# Side-chain replacements in a minibinder against a DUF4158 protein

The target was a DUF4158 domain-containing protein from an uncultured Thiodictyon species, possibly a single domain of it. The site was a surface of helices and loops, addressed by a 92-residue helical minibinder.

Target sequence: MKRCWDEQELIEHWTFFAAEQPLLGNRTDRGRIGVAVLLKFFRINARFPRYHGDVPGPVLAFVGEQLSVPPVVWFDYDLTGRSSKRDR

Starting binder: QASVLSEEALPRALIRLGRKVLRRYAREHGAGDIDLEGFSRETLERKFTRVYLEFLRELREAETVEEIMEAGRRFRDAFLAVLLEEYRRRAQ

Folding the sequences together gives this model.
């Protein structure tokens, strides 16, 4: 995936669709940014990120802004898949 | 405030994803480049959207990264099935 994204590209590729909004409710901030980044990364790359750094900083900042979640919270999301049911 | 893309933009985004899925499949199987010329765009948009909405429904129930990734693999397989079916139809 390219590492540099300008504002128009971020809006075009990383803005949530209306159909995606129900996924972002009823979760902690960590759960929301985690699911959001996994979904959008997959929709663009046809794969999931292998580690937190696979996601470019500008992309992460843009996604966090849409969710009102600090982007740093992404690094607390457990990518091993062993998080509890109520994902914190 | 952050804008929400129109529902009409979603099928177009899914066509772009379908090209990536097909290209990856072709590369993995040594099939060479597969040309999407002649595919019914309207049919692909409709079928891809249906598959994507099912994927979103599964994600609403997923609670772990493992469950999300399993749903993603099922979605990718369903996407590929649509593409291969349409490819077979075009070849007739």

All structures and effects on binding were computed predictions, not measurements. Each design was compared with the template, the best design up to that point. Target residues are labelled as such; all others belong to the binder.

## 1. Leu17 and Tyr52

This design had glutamine in place of Leu17, which lay against target Arg43 and Ala46, and lysine in place of Tyr52, which hydrogen-bonded to target Glu20 and touched target Leu39 and Arg43. The predicted effect on binding was a large reduction. No reliable pose emerged; lysine may have been repelled by target Arg43.

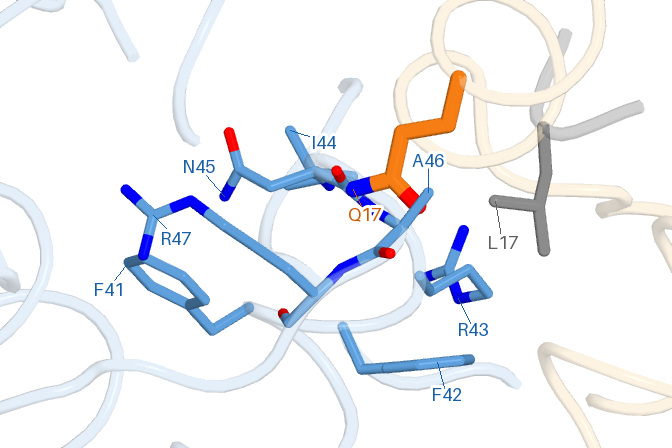
Glutamine replacing Leu17, overlaid on the template's pose near target Arg43 and Ala46, with the old side chain gray, the new orange and target residues blue. These views use one predicted model apiece and draw its polar contacts as dashes; some don't hold up in repeat predictions, and the text doesn't count them.

## 2. Tyr52 and Arg76

Aspartate stood in place of Tyr52, beside target Arg43, and lysine in place of Arg76, which grazed target Phe42. Predicted binding was greatly improved, and this became the template. Asp52 formed a salt bridge with target Arg43, while Lys76 packed against target Phe42 and hydrogen-bonded to the target's Ala46 backbone. Charge pairing plausibly helped, although either replacement could have contributed.

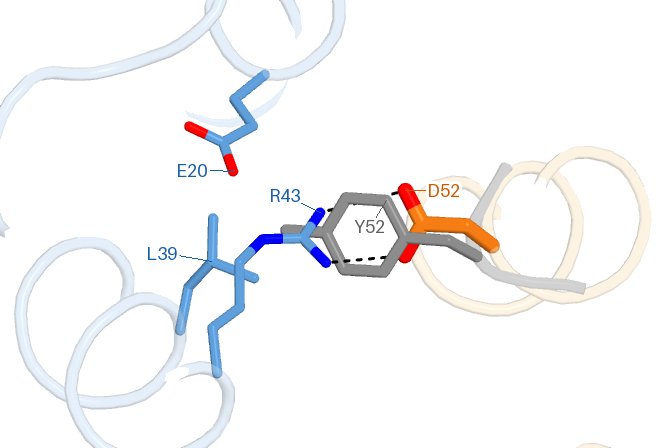
Aspartate replacing Tyr52, with target Glu20, Leu39 and Arg43.

## 3. Leu5, Arg60 and Val65

Glutamate in place of Leu5 accompanied alanine in place of both Arg60 and Val65. These had contacted target Thr15 and Phe17, target Pro22, Leu23 and Arg27, and target Tyr77 and Leu79, respectively. The binder was predicted to bind about as well as before, and the template stayed. Glu5 and Ala60 made little contact, suggesting dispensable side chains, while Ala65 kept its neighbours.

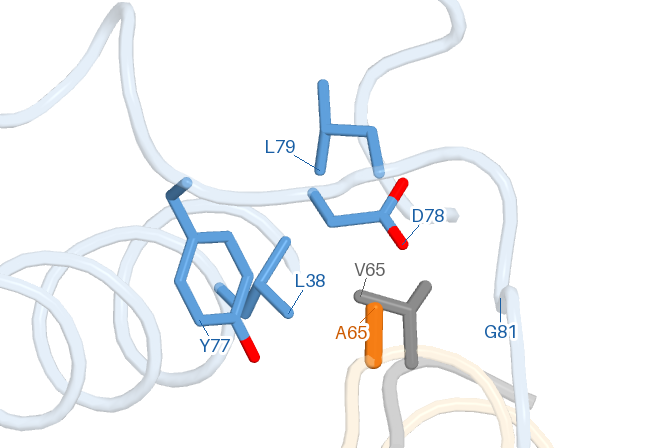
Alanine replacing Val65, with target Tyr77 and Leu79.

## 4. Leu5, Asp52 and Val65

Glutamate in place of Leu5 and alanine in place of Val65 recurred, now with tyrosine in place of Asp52, the partner of target Arg43. The computed effect on binding was a large reduction. The binder shifted pose, bringing Tyr52 against target Pro70 and Pro71. Since design 3 tolerated the other two replacements, losing aspartate was the likeliest cause.

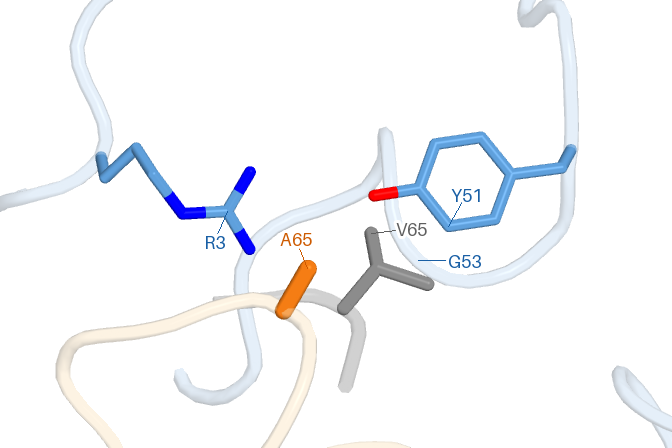
Alanine replacing Val65 near target Tyr51 and Gly53, with the template overlaid on this design's pose.

## 5. Leu14 and Val65

This design had glycine in place of Leu14, which brushed target Arg43, and threonine in place of Val65, which rested on target Tyr77 and Leu79. Modelled binding was severely impaired. Thr65 hydrogen-bonded to target Tyr77 and the target's Asp78 backbone, but Leu10 left target Phe17. Glycine may have destabilized the first helix.

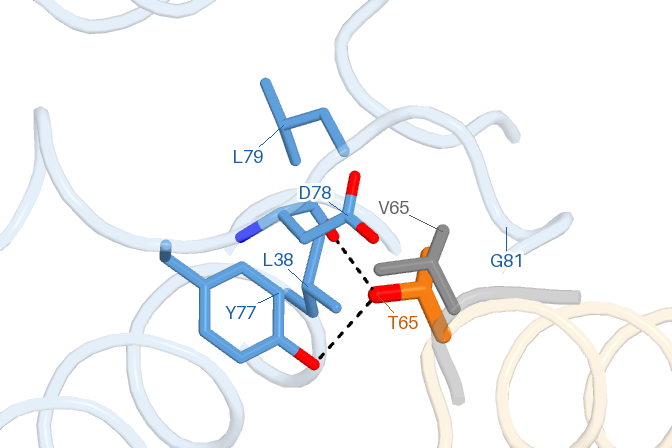
Threonine replacing Val65, with target Tyr77, Asp78 and Leu79.

## 6. Glu63 and Arg73

Aspartate stood in place of the loop residue Glu63 and glutamine in place of Arg73; neither original held a lasting target contact. The binder was predicted to bind better and became the template. Asp63 paired with target Arg88, and Arg12 with target Glu12, while Gln73 stayed clear. The shorter acid may have positioned its charge better, though it was not tested alone.

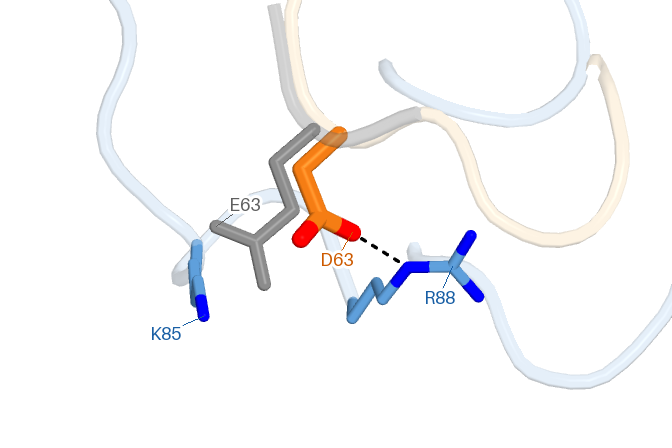
Aspartate replacing Glu63, with target Lys85 and Arg88.

## 7. Phe55, Val65 and Glu66

The replacements were tryptophan in place of Phe55, on target Phe42; isoleucine in place of Val65, on target Tyr77 and Leu79; and leucine in place of Glu66, skimming target Gly81. The predicted effect on binding was a reduction. Trp55 reached target Leu39 and Ile65 target Leu38, but Lys76 lost its hydrogen bond. Added bulk may have displaced the helices.

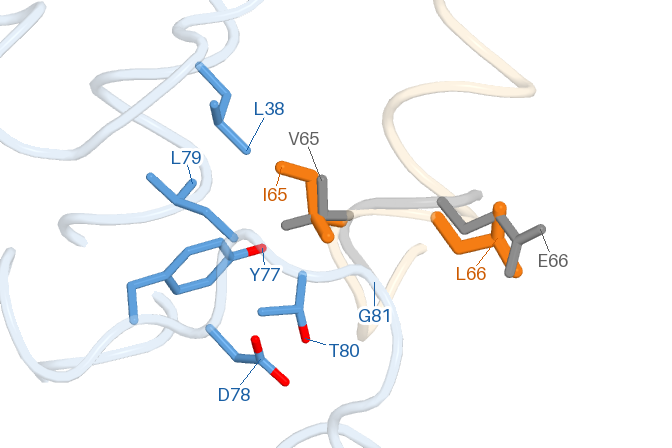
Isoleucine replacing Val65 and leucine replacing Glu66, with target Leu38, Tyr77, Leu79 and Gly81.

## 8. Leu17 and Leu59

This design had tyrosine in place of Leu17, against target Arg43 and Ala46, and methionine in place of Leu59, against target Leu23. Computed binding was impaired. Met59 added target Leu39, but Tyr17 retained only target Ala46, and Lys20 lost its packing. The rigid ring possibly fitted poorly.

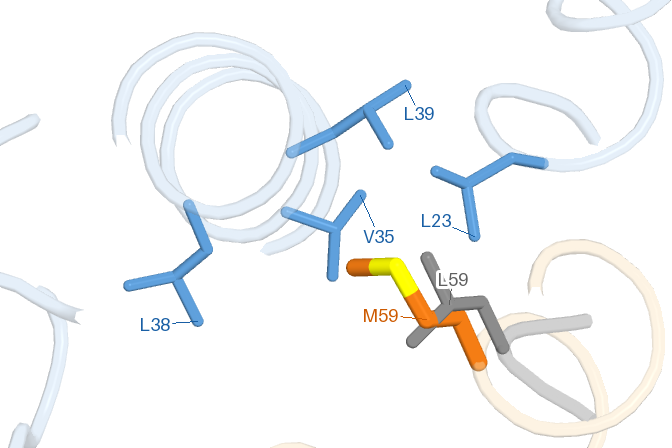
Methionine replacing Leu59, with target Leu23 and Leu39.

## 9. Arg16 and Ile68

Glutamine stood in place of Arg16, which paired with target Glu12, and phenylalanine in place of Ile68, which sat against target Leu38 and Phe48. The binder was expected to bind worse. Phe68 additionally reached target Val35, but both Arg12 and Gln16 lacked a salt bridge to target Glu12. Lost charge pairing or crowding could have been responsible.

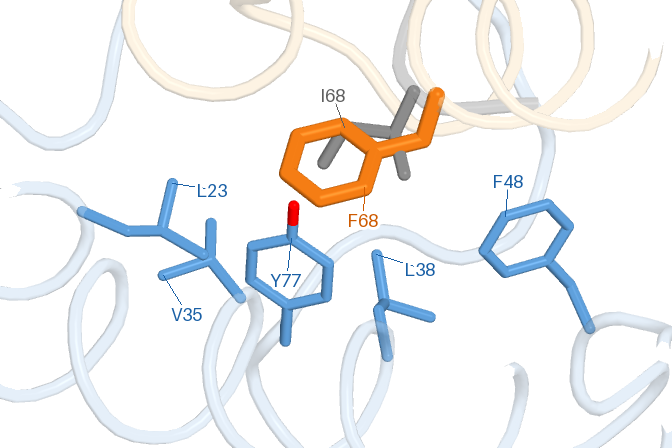
Phenylalanine replacing Ile68, with target Val35, Leu38 and Phe48.

## 10. Arg12 and Leu17

Asparagine in place of Arg12, a partner of target Glu12, accompanied glutamine in place of Leu17, beside target Arg43 and Ala46. The modelled effect on binding was a reduction. Asn12 disengaged, and Gln17 hydrogen-bonded to target Arg43 but left target Ala46. That bond apparently did not offset the lost packing and charge pair.

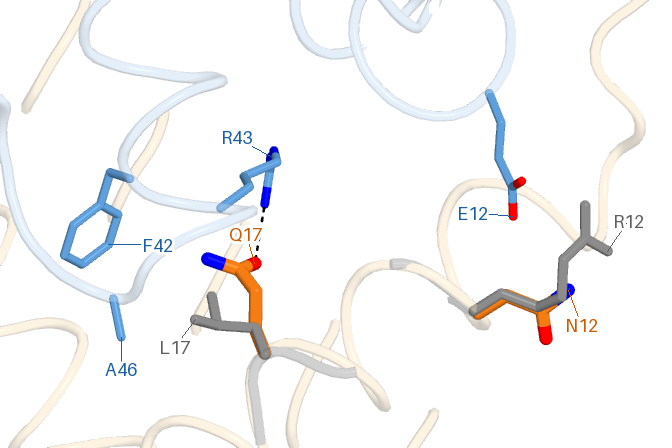
Asparagine replacing Arg12 and glutamine replacing Leu17, with target Glu12, Arg43 and Ala46.

## 11. Phe55, Asp63 and Lys76

This design had isoleucine in place of Phe55 and asparagine in place of both Asp63 and Lys76. Phe55 and Lys76 had flanked target Phe42, and Asp63 had paired with target Arg88. Predicted binding was severely impaired. No dependable pose remained, perhaps because several anchors changed together.

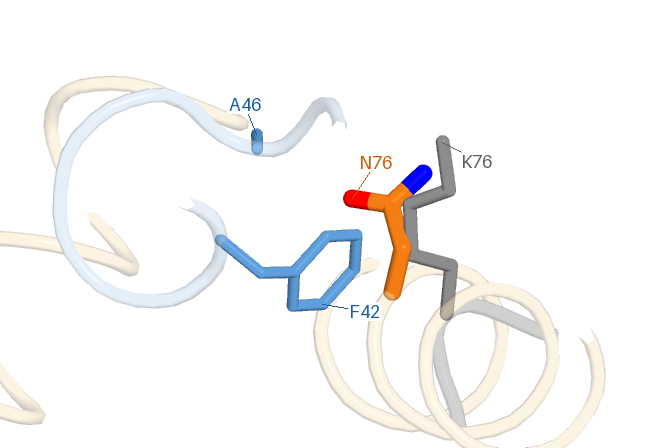
Asparagine replacing Lys76, with target Phe42 and Ala46.

## 12. Leu5 and Ala9

Isoleucine stood in place of Leu5 and glutamine in place of Ala9, both of which touched target Phe17. The binder was predicted to bind much as before, and the template stayed. Both new residues kept that contact, suggesting a permissive edge, although Arg12 lost its salt bridge.

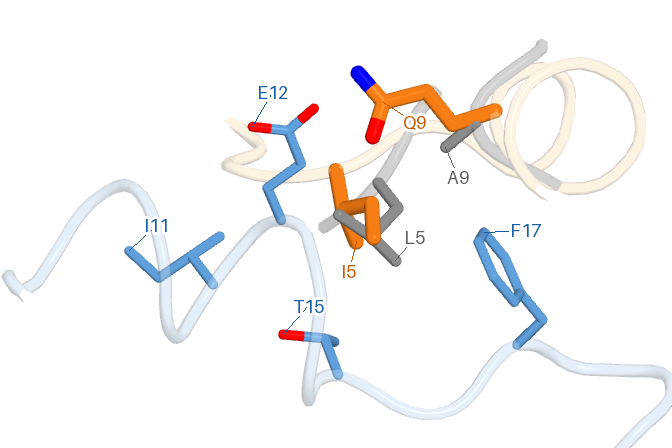
Isoleucine replacing Leu5 and glutamine replacing Ala9, with target Thr15 and Phe17.

## 13. Gln1 and Ile68

Asparagine in place of Gln1, which had no stable contact, accompanied leucine in place of Ile68, against target Leu38 and Phe48. The computed effect on binding was a reduction. Leu68 only grazed those residues, and Leu59 and Ala62 lost backbone hydrogen bonds to target Arg27. Isoleucine's branching probably fitted better.

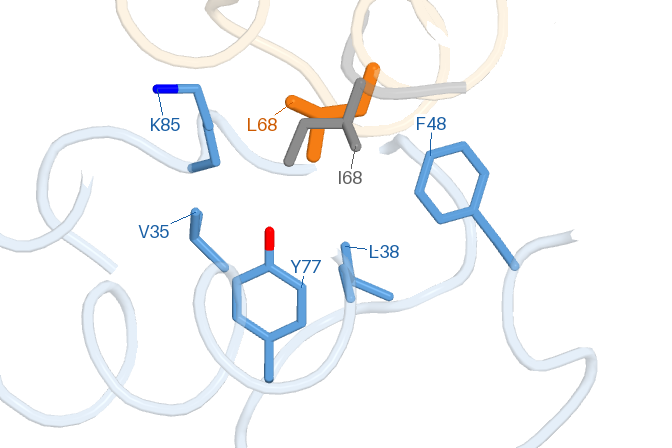
Leucine replacing Ile68, with target Leu38, Phe48 and Tyr77.

## 14. Ser3 and Leu10

This design had leucine in place of Ser3, which made no consistent contact, and valine in place of Leu10, on target Phe17. Modelled binding was essentially unchanged, and the template stayed. Leu3 reached target Ile11 and Val10 still met target Phe17, so extra peripheral packing seemed to add little.

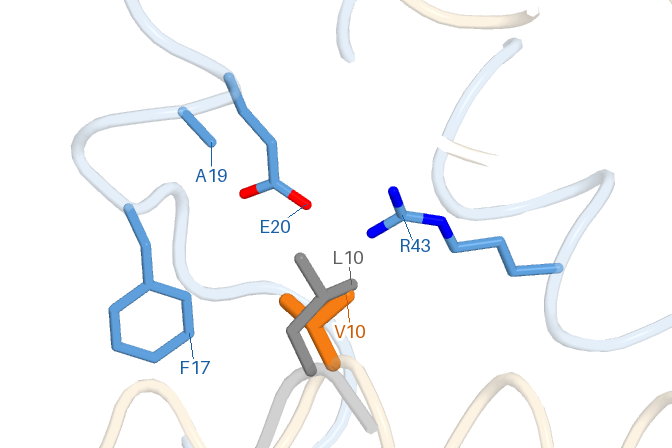
Valine replacing Leu10, with target Phe17.

## 15. Ala62 and Val65

Glutamine stood in place of Ala62, whose backbone bonded to target Arg27, and leucine in place of Val65, on target Tyr77 and Leu79. The binder was expected to bind worse. Gln62 kept that bond and Leu65 reached target Leu38. The contacts offered no clear explanation, although design 7 had also enlarged residue 65.

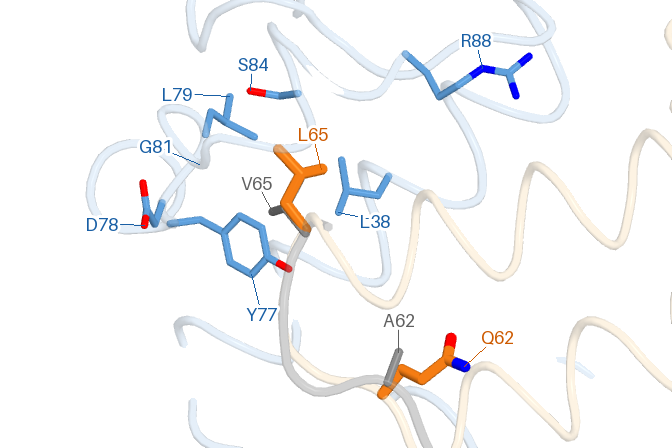
Glutamine replacing Ala62 and leucine replacing Val65, with target Leu38, Tyr77 and Leu79.

## 16. Gln1, Leu17 and Lys20

The replacements were serine in place of the unengaged Gln1; methionine in place of Leu17, on target Arg43 and Ala46; and isoleucine in place of Lys20, on target Ile44 and Asn45. The predicted effect on binding was an improvement, making this the template. Met17 added target Phe42, Ile20 lay against target Asn45 and Ala46, and Ser1 remained free. Together, flexible methionine and nonpolar isoleucine probably covered this patch better.

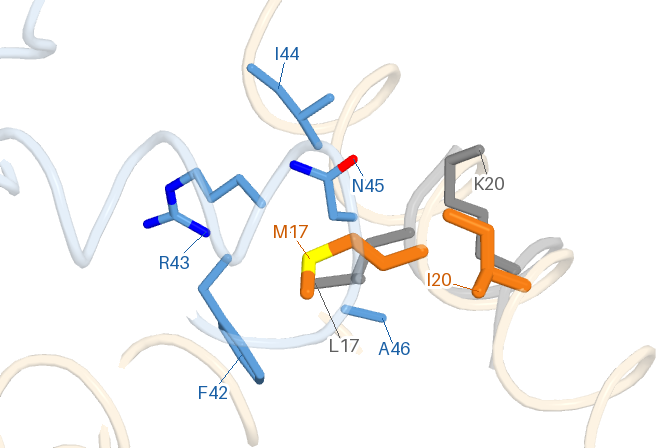
Methionine replacing Leu17 and isoleucine replacing Lys20, with target Phe42, Arg43, Asn45 and Ala46.

## 17. Leu56 and Ala62

This design had lysine in place of Leu56, on target Ala19 and Glu20, and methionine in place of Ala62, whose backbone bonded to target Arg27 and Arg88. Computed binding was severely impaired. The binder adopted another pose, with Lys56 pairing with target Glu65. Added charge or loop bulk may have disfavored the original site.

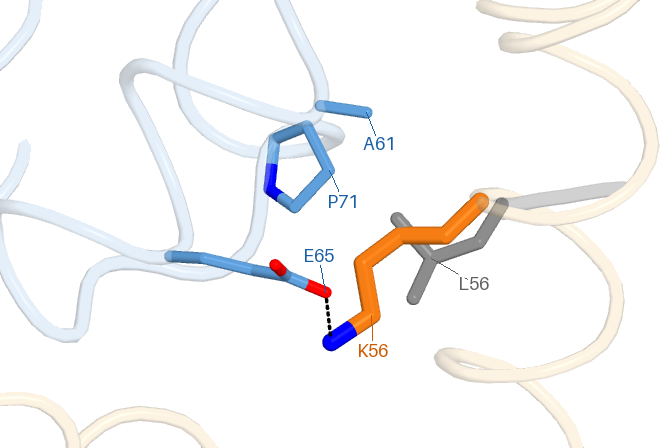
Lysine replacing Leu56 near target Glu65 and Pro71, with the template overlaid on this design's pose.

## What the predictions favored

Design 16 was the best overall, combining the replacements of designs 2, 6 and 16, and was predicted to bind far better than the starting binder.

Final binder: SASVLSEEALPRALIRMGRIVLRRYAREHGAGDIDLEGFSRETLERKFTRVDLEFLRELREADTVEEIMEAGQRFKDAFLAVLLEEYRRRAQ

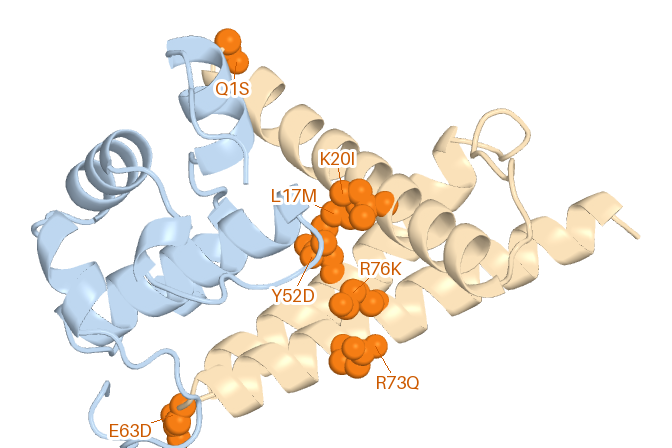
The final complex, with the target pale blue, the binder pale orange and side chains differing from the start as orange spheres.

The predictions favored a nonpolar center bordered by complementary charges. Met17, Phe55, Phe75 and Lys76 surrounded target Phe42, with Ile20 beside target Ala46. Ile68 and Met69 covered target Phe48, Val65 met target Tyr77 and Leu79, and Leu56 and Leu59 lay along target Ala19 to Leu23. Aspartates at 52 and 63 faced target Arg43 and Arg88, the former having the stronger evidence, while Arg12 and Arg16 faced target Glu12. Positions 3, 5, 9, 10 and 60 tolerated the replacements tried.

The predictions disfavored designs with lysine at 52 or 56, glycine at 14, glutamine or tyrosine at 17, larger residues at 62 or 65, or departures from Phe55 and Ile68. Because replacements came in groups, these individual preferences remained inferences.